# Nanobody replacements at a helical face of a Paenibacillus acyl carrier protein

Target, an acyl carrier protein from Paenibacillus: MITKVDGLKNFIASICQEKMNIAIPEVIDTEGAVETVFQLDSISMFELIVNLEDKYDTKVPDDDIERIGRMNLHELCNYFEERTVAHG

Starting nanobody: QVQLQESGGGLVQAGGSLRLSCAASAAILRIYAYGWYRQAPGKERAAAAAAISGGRTYAADSVKGRFTISRDNAKNTVYLQMNSLKPEDTAVYYCAARYDGDTFEYYWGQGTQVTVSS

In silico complex, binder last:
Amino acid sequence: MITKVDGLKNFIASICQEKMNIAIPEVIDTEGAVETVFQLDSISMFELIVNLEDKYDTKVPDDDIERIGRMNLHELCNYFEERTVAHG
Amino acid sequence: QVQLQESGGGLVQAGGSLRLSCAASAAILRIYAYGWYRQAPGKERAAAAAAISGGRTYAADSVKGRFTISRDNAKNTVYLQMNSLKPEDTAVYYCAARYDGDTFEYYWGQGTQVTVSS
């Protein structure tokens, strides 16, 4: 059984490896900030955010972009899941 | 193979503006991500601005509101508009792009010097 957090973790790892050619850690700390855990700089974190926007069919406000990199996987999962709950 | 050629660097007074250009040898529609990095003397290279296929753009907090990345598909060129320049913006600016391919290659220009005098 894959949790939503595990699913997000696997998606981020695949984007890092396949689209950004970034090595992923052997053990992924779900409590650490995503940008630190995956060793992303500002542009690669932005690339990841755009891929997450595509995955969740939503748009991240510009003011949230740098804050998102400091979220851990649980916070990030909640952030995107709340934004994809359809109200329209 | 993509080749990137930068232009538009130079000497400018603080408070001034400068526009960098980055001409690509291949159609920029095939580039997933592109941006401008900068490296000041004695400092690490840092991202200044980026854009993703589909039009999403980003500027680092240190330059937000002052630097704007854009592109012109007809001219196959990426731009960095730099306004309200400060001496701390002095750096070599590099255009960079990720090409859509089997392994996603990141291509770099040769760099263009921007010097902001007080």
């Amino acid at each position: 059984m894959i949790t939503k957090v595990d699913g997000l973790k696997n998606f981020i790892a695949s984007i890092c490896q396949e689209k950004m050619n970034i090595a992923i850690p052997e053990v992924i700390d779900t409590e650490g900030a995503v940008e630190t855990v995956f060793q992303l700089d500002s542009i690669s974190m932005f690339e990841l955010i755009v891929n997450l926007e595509d995955k969740y069919d939503t748009k991240v406000p510009d003011d949230d972009i740098e804050r998102i990199g400091r979220m851990n996987l649980h916070e990030l999962c909640n952030y995107f899941e709340e934004r994809t709950v359809a109200h329209g | 193979q993509v080749q990137l050629q930068e232009s538009g660097g130079g000497l400018v007074q603080a408070g001034g503006s400068l526009r960098l250009s980055c001409a690509a040898s291949a159609a920029i529609l095939r580039i997933y991500a592109y941006g401008w990095y900068r490296q000041a003397p004695g400092k690490e290279r840092a991202a200044a601005a980026a854009a993703i296929s589909g039009g999403r753009t980003y500027a680092a907090d240190s330059v937000k509101g002052r630097f704007t990345i854009s592109r012109d598909n007809a001219k196959n060129t990426v731009y960095l508009q730099m306004n309200s320049l400060k001496p701390e913006d002095t750096a070599v600016y590099y255009c960079a792009a990720r090409y859509d391919g089997d392994t996603f290659e990141y291509y770099w220009g040769q760099g263009t010097q921007v010097t902001v005098s007080s």

The site was a largely helical surface, where the target's hydrophobic Ile43, Phe46, Ile49, Val50 and Ile65 lay among acidic Glu47, Glu53, Asp62 and Glu66, with Glu18 to Asn21 alongside. Residues are numbered sequentially along each chain, without an antibody numbering scheme, and belong to the nanobody unless assigned to the target.

All structures were modeled, and every binding outcome is a computed prediction, not a measurement. Each candidate was built from and compared with the baseline, the best design up to that point. Replacements were kept only where stated.

## The helical face around target Ile43 and Phe46

The first candidate had glutamine in place of Tyr106, a CDR3 residue that grazed target Ile43. Predicted binding was improved, and this became the baseline. Gln106 made no stable contact, but Tyr32 gained a hydrogen bond to target Asn51, and Tyr37 met target Asp41. Any benefit was probably indirect.

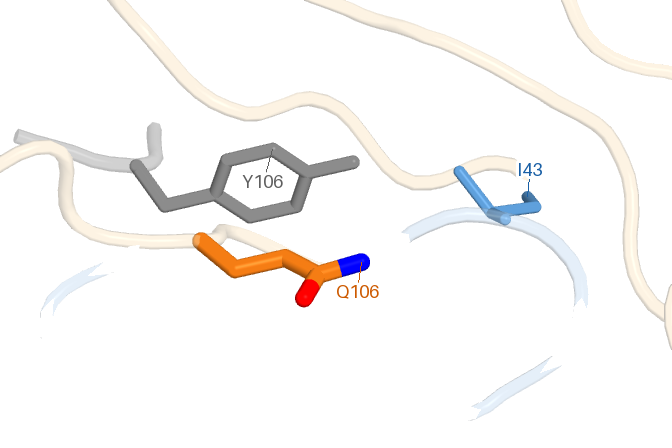
Glutamine (orange) in place of Tyr106 (gray), with target Ile43 (blue). Here and below, any dashes link polar atoms that lie close in one sampled model; the text counts only contacts that most of the models share.

The next combined tryptophan in place of Gly35 (CDR1) with tyrosine in place of Ala50 and phenylalanine in place of Ala51 (CDR2). Ala50 had rested on target Ile43, while Gly35 and Ala51 brushed target Ile43 and Phe46, respectively. The predicted effect was strongly negative. No reliable binding pose emerged, perhaps because the added rings together overcrowded the helical face.

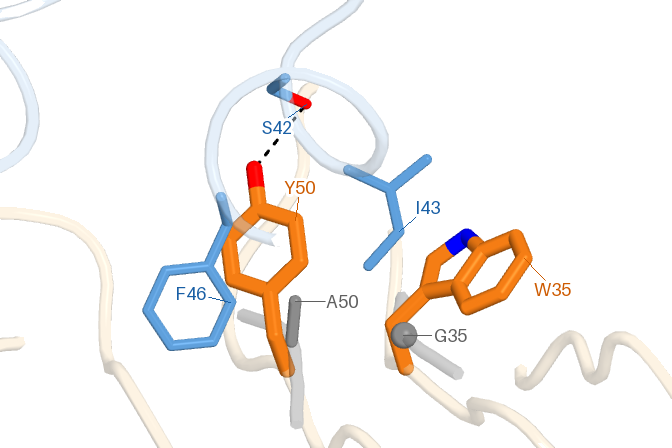
Tyrosine at 50 and tryptophan at 35, with target Ser42, Ile43 and Phe46.

Tryptophan in place of Ile52 came with glutamate in place of Arg56 and asparagine in place of Thr103. Ile52 had covered target Phe46, Glu47 and Val50, Arg56 formed salt bridges with target Glu53 and Asp62, and Thr103 skimmed target Asn21. Predicted binding was greatly reduced, and the complex could not be modeled with confidence. Charge repulsion at 56 and bulk at 52 were both plausible causes.

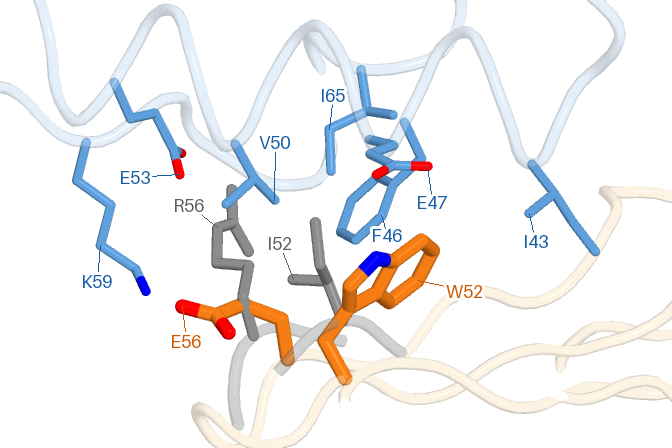
Glutamate at 56 and tryptophan at 52, with target residues including Phe46, Val50 and Glu53.

Leucine was then tried in place of Ala33, a CDR1 residue lying against target Glu47. This was predicted to improve binding and was carried forward. Leu33 reached target Ile43 and Phe46 as well as Glu47, suggesting that the longer side chain buried hydrophobic surface beyond alanine's reach.

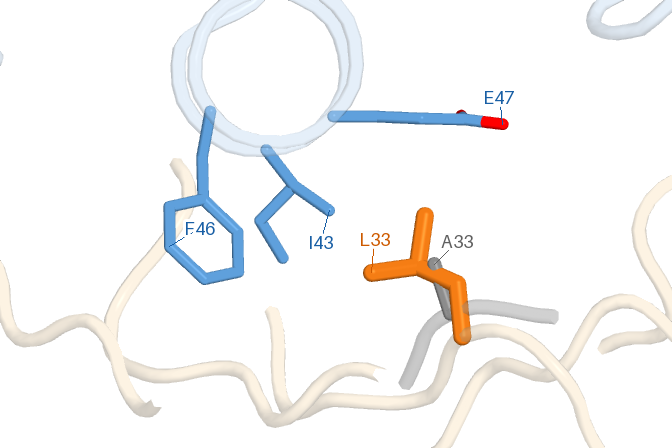
Leucine in place of Ala33, with target Ile43, Phe46 and Glu47.

Another candidate had serine in place of Leu29, tyrosine in place of Gly35 and serine in place of Ile52. Leu29 had no lasting contact, Gly35 grazed target Ile43, and Ile52 lay across target Phe46, Glu47 and Val50. Predicted binding was greatly improved, and all three entered the baseline. Tyr35 settled against target Ile43, Ser52 retained only target Val50, and Ser29 made no stable contact. In CDR3, Gly101 gained a backbone hydrogen bond and Asp102 a salt bridge, both to target Lys19. Adding bulk at 35 while removing it at 52 may have seated the nanobody better, though no replacement was isolated.

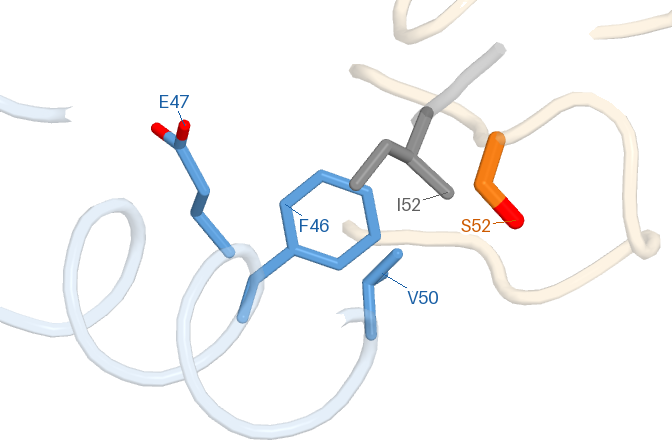
Serine in place of Ile52, with target Phe46, Glu47 and Val50.

## The hydrophobic patch and the edge at target Lys19

Arginine in place of Leu33 was combined with tyrosine in place of Ala51 and proline in place of Phe104. Leu33 had contacted target Phe46 and Glu47, Ala51 brushed target Phe46, and Phe104 in CDR3 covered target Glu18, Lys19 and Asn21. The set was predicted to impair binding severely. In a different pose, Arg33 kept target Phe46 and paired with target Glu53, while Tyr51 and Pro104 lacked stable partners. The new salt bridge apparently could not offset the disrupted fit.

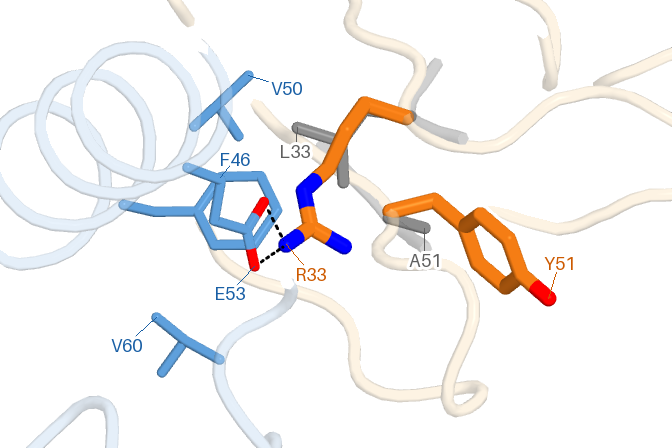
Arginine at 33 and tyrosine at 51, with target Phe46, Val50, Glu53 and Val60 and the old binder laid onto the new pose.

The following candidate carried glutamine in place of Thr57, isoleucine in place of Tyr58 and histidine in place of Phe104. Thr57 had skimmed target Phe46, Tyr58 lay on target Ser42, Ile43 and Phe46 and hydrogen-bonded to that serine, and Phe104 covered the target's Lys19 edge. Predicted binding fell sharply. The pose shifted, Ile58 kept the packing without the hydrogen bond, Gln57 had no stable partner, and His104 only grazed target Lys19. Losing aromatic coverage on both sides may have loosened the interface.

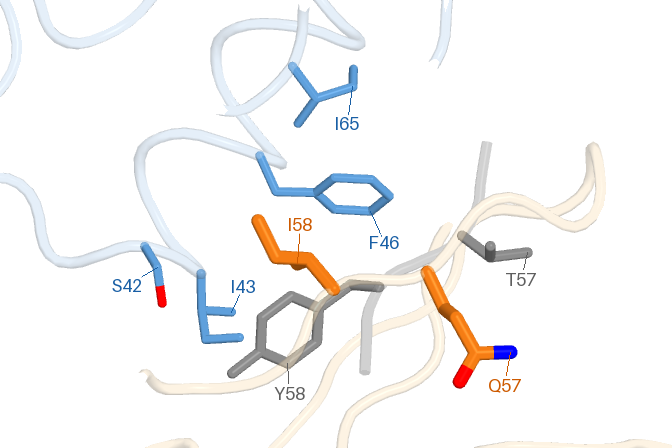
Isoleucine at 58 and glutamine at 57, with target Ser42, Ile43, Phe46 and Ile65.

Isoleucine in place of Tyr58 was also tried with valine in place of Leu33 and aspartate in place of Gly55. Tyr58 and Leu33 had shared target Phe46, whereas Gly55 had no steady contact. The predicted effect was again strongly negative. Val33 met target Phe46 and Val50, Asp55 found no partner, and a shifted pose drew Tyr32 from target Glu47 and Asn51 toward Glu53. The shorter side chains may have held the helix less securely.

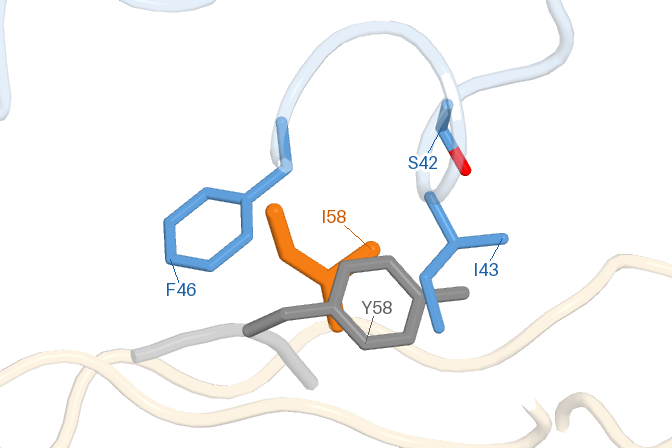
Isoleucine in place of Tyr58, with target Ser42, Ile43 and Phe46.

Next came aspartate in place of Ala51, phenylalanine in place of Tyr58 and isoleucine in place of Arg98. Ala51 had brushed target Phe46, Tyr58 hydrogen-bonded to target Ser42, and Arg98 in CDR3 linked target Glu47, through a salt bridge, with the target's Lys19 backbone. Predicted binding was much reduced, leaving no credible pose. Removing these polar groups while adding an acid near a hydrophobic patch could explain the loss.

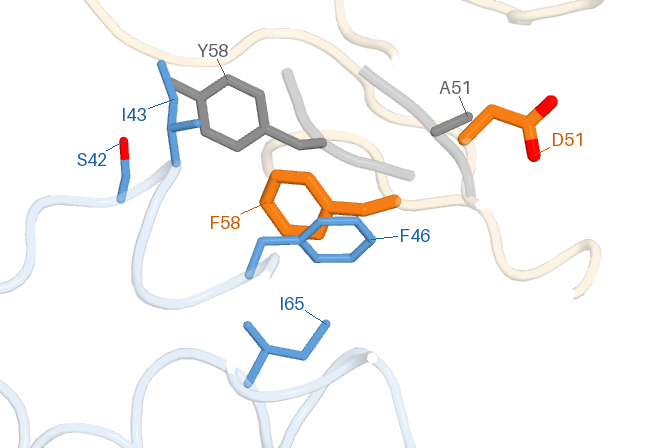
Phenylalanine at 58 and aspartate at 51, with target Ser42, Ile43, Phe46 and Ile65.

## CDR3 and the neighboring CDR2 contacts

One candidate had only tyrosine in place of Phe104, whose ring lay over target Glu18, Lys19 and Asn21. It was predicted to impair binding. Tyr104 touched the same residues, so the contacts did not explain the result; the hydroxyl may have been costly to bury.

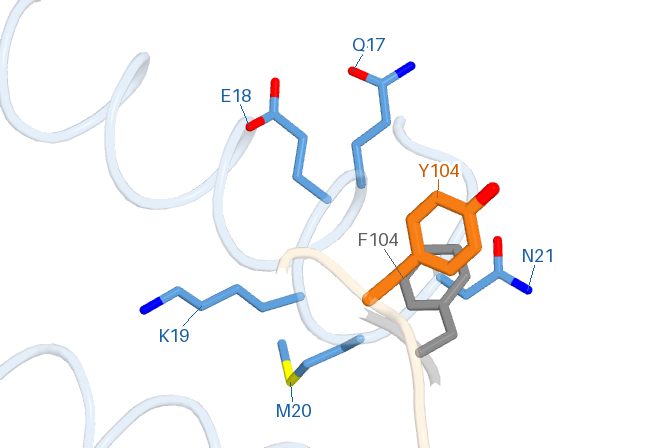
Tyrosine in place of Phe104, with target Gln17 through Asn21.

Glycine in place of Phe104 accompanied glycine in place of Arg30 and serine in place of Gly101. Beside the Phe104 ring, the Gly101 backbone had bonded to target Lys19; Arg30 had no steady contact. The predicted effect was negative. Ser101 kept the backbone bond, but Gly104 only skimmed target Glu18 and Lys19, and Tyr32 and Arg98 lost target Glu47 as Tyr35 gained it. Removing the ring was a likely contributor.

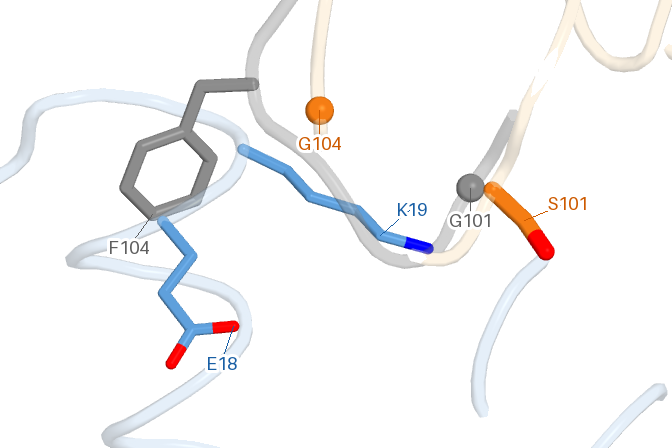
Glycine at 104 and serine at 101, with target Glu18 and Lys19 and the old binder laid onto the new pose.

Asparagine was tested alone in place of Ser52, which sat against target Val50. Predicted binding was greatly reduced. The pose shifted, Asn52 met target Asp62 instead, and Tyr32 lost its bond to target Asn51. Because isoleucine had occupied this position earlier, size alone seemed insufficient as an explanation; the polar amide may have suited target Val50 poorly.

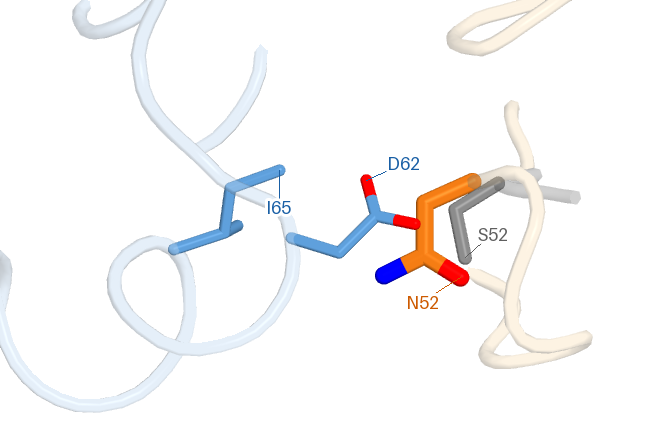
Asparagine in place of Ser52, with target Asp62 and Ile65 and the old binder laid onto the new pose.

A CDR3 candidate had tryptophan in place of Arg98, tyrosine in place of Gly101 and glutamine in place of Asp102. All three originals had made polar contacts with target Lys19, and Arg98 also paired with target Glu47. The replacements were predicted to impair binding substantially. Trp98 and Tyr101 leaned on target Lys19, and Gln102 had no stable contact. Aromatic packing was apparently a poor substitute for salt bridges and hydrogen bonds here.

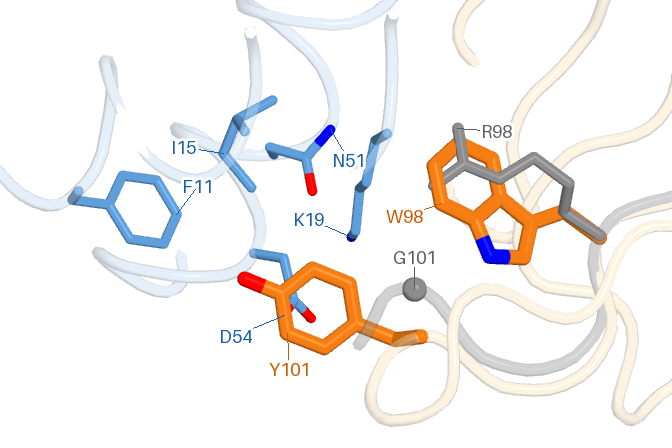
Tyrosine at 101 and tryptophan at 98, with target residues including Lys19 and Asn51 and the old binder laid onto the new pose.

## CDR2 between target Phe46 and Asp62

Glycine in place of Ser53 was combined with leucine in place of Arg56 and serine in place of Gly101. Ser53 had no steady contact, Arg56 lay on target Phe46 and Val50 and paired with target Glu53 and Asp62, and Gly101 bonded to target Lys19. Predicted binding was improved, making this the baseline. Leu56 nestled among target Phe46, Ile49, Glu53, Val60 and Ile65. Gly53 remained without a partner, but Gly54 and Thr57 gained hydrogen bonds to target Lys59 and Asp62, and Ser101 added one to target Lys19. Together these gains probably outweighed the lost salt bridges and Tyr58's lost bond to target Ser42.

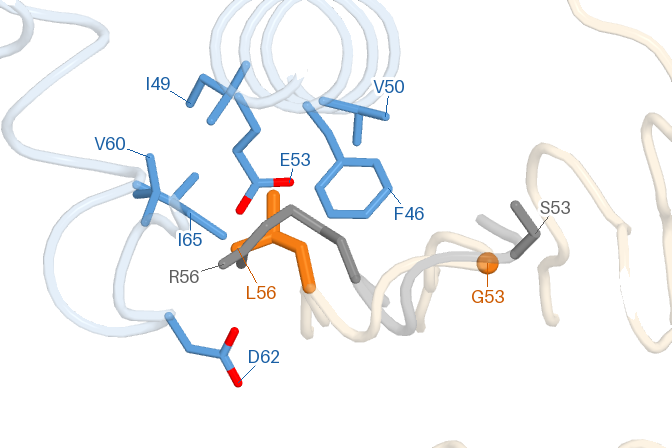
Leucine at 56 and glycine at 53, with target residues including Phe46, Ile49, Val60 and Ile65.

Phenylalanine was then put in place of Leu56, within that largely hydrophobic pocket. The predicted effect was strongly negative. Phe56 kept leucine's partners and added target Asp62, so lost contacts at this position were not the explanation. The rigid ring may have fitted less well than a flexible chain.

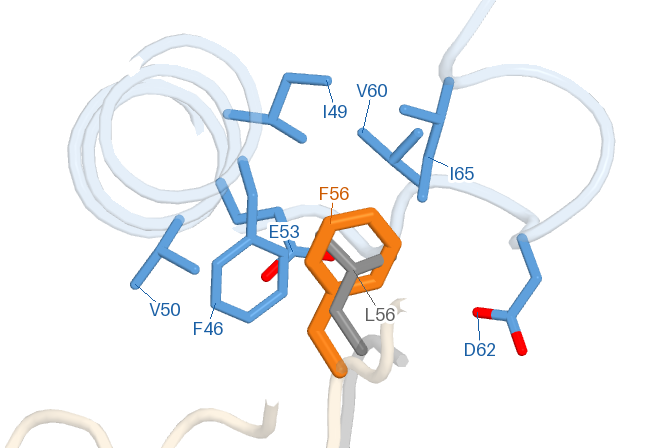
Phenylalanine in place of Leu56, with target residues including Phe46, Ile49, Asp62 and Ile65.

Another candidate had valine in place of Gly54, aspartate in place of Gly55 and asparagine in place of Asp102. Gly54 had hydrogen-bonded through its backbone to target Lys59, Gly55 grazed target Asp62, and Asp102 paired with target Lys19. Predicted binding was reduced. Val54 and Asn102 kept only marginal contacts, and Asp55 had no stable one. The lost hydrogen bond and salt bridge were the likely costs.

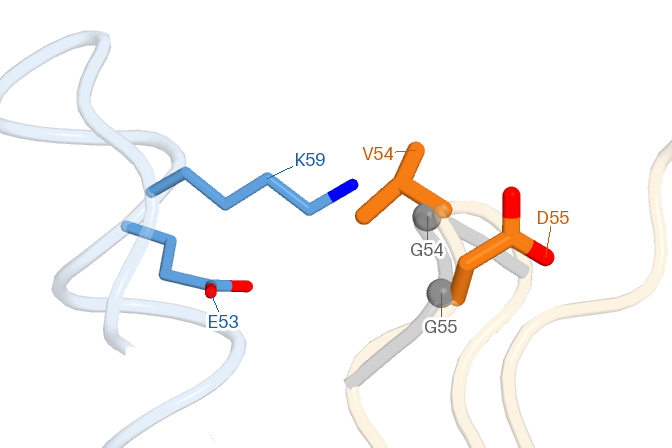
Valine at 54 and aspartate at 55, with target Glu53 and Lys59.

Lysine in place of Gly55 came with tyrosine in place of Thr57 and lysine in place of Phe104. Gly55 had brushed target Asp62, Thr57 hydrogen-bonded to it, and Phe104 covered target Glu18 through Asn21. This was predicted to impair binding markedly. Lys55 paired with target Glu53, and Lys104 bonded to the target's Glu18 backbone. Tyr57 met target Phe46, Ile49 and Ile65, while Leu56 lost the first two, suggesting that the tyrosine had displaced a better-fitting residue.

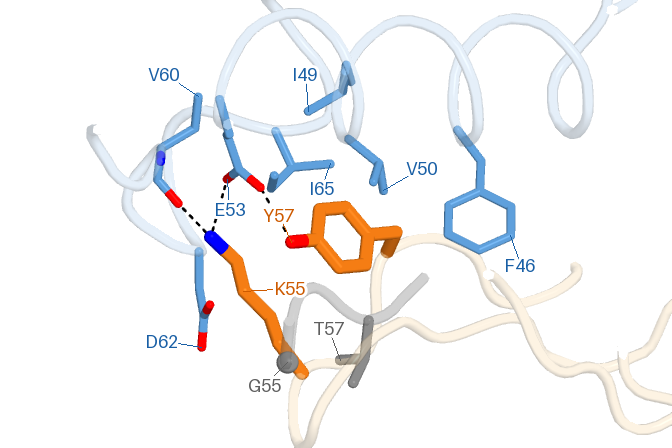
Tyrosine at 57 and lysine at 55, with target residues including Phe46, Ile49, Glu53 and Asp62.

Starting residues were restored with glycine in place of Tyr35, serine in place of Gly53 and arginine in place of Leu56. Tyr35 had rested on target Ile43, Gly53 lacked a steady contact, and Leu56 filled the pocket beside target Phe46. Predicted binding dropped steeply. Arg56 regained its salt bridges but lay near the like charge of target Lys59. Gly35 and Ser53 had no stable partners, and the Gly54 and Thr57 hydrogen bonds disappeared. The restored charge pairs apparently could not repay the lost packing and hydrogen bonds.

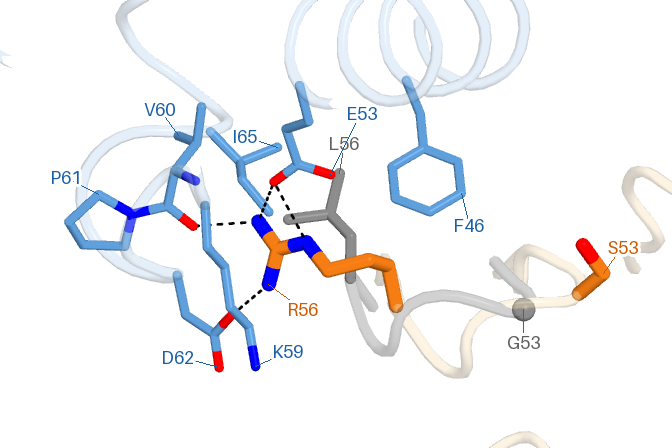
Arginine at 56 and serine at 53, with target residues including Phe46, Glu53, Lys59 and Asp62.

## The resulting interface

The best design was the baseline that introduced Gly53, Leu56 and Ser101, retaining Ser29, Leu33, Tyr35, Ser52 and Gln106. Its interface was modeled with confidence, and its predicted binding was greatly improved over the start.

Final nanobody: QVQLQESGGGLVQAGGSLRLSCAASAAISRIYLYYWYRQAPGKERAAAAAASGGGLTYAADSVKGRFTISRDNAKNTVYLQMNSLKPEDTAVYYCAARYDSDTFEQYWGQGTQVTVSS

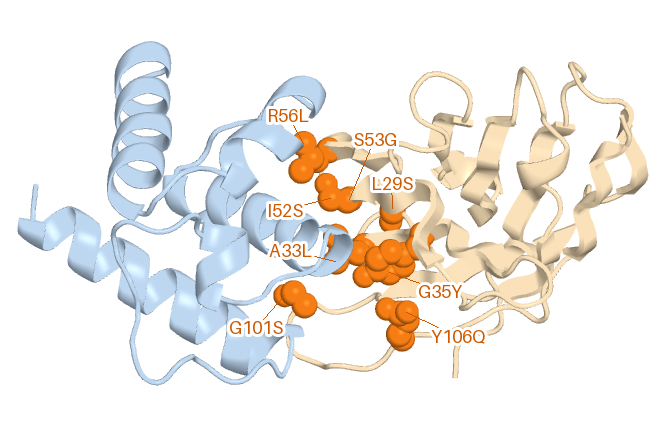
The final complex, with the target pale blue, the nanobody pale orange and side chains differing from the start as orange spheres.

The predictions favored close-fitting coverage of the target's hydrophobic center: leucine at 33 against target Phe46, leucine at 56 between target Ile49, Val60 and Ile65, tyrosines at 35 and 58 against target Ile43, and serine at 52 beside target Val50. Around it they favored polar partners: Tyr32 and Arg98 for target Glu47, the Gly54 backbone for target Lys59, Thr57 for target Asp62, and Ser101 and Asp102 for target Lys19. Phenylalanine was preferred at 104, over target Glu18 to Asn21. Many of these preferences rested on combined replacements or modeled contacts alone.

The clearest replacements to avoid, each unfavorable by itself in the predictions, were asparagine at 52, phenylalanine at 56 and tyrosine at 104. More tentatively, the predictions disfavored crowding several aromatic rings onto the helical face, removing CDR3's charged contacts, and adding salt bridges at the expense of hydrophobic fit.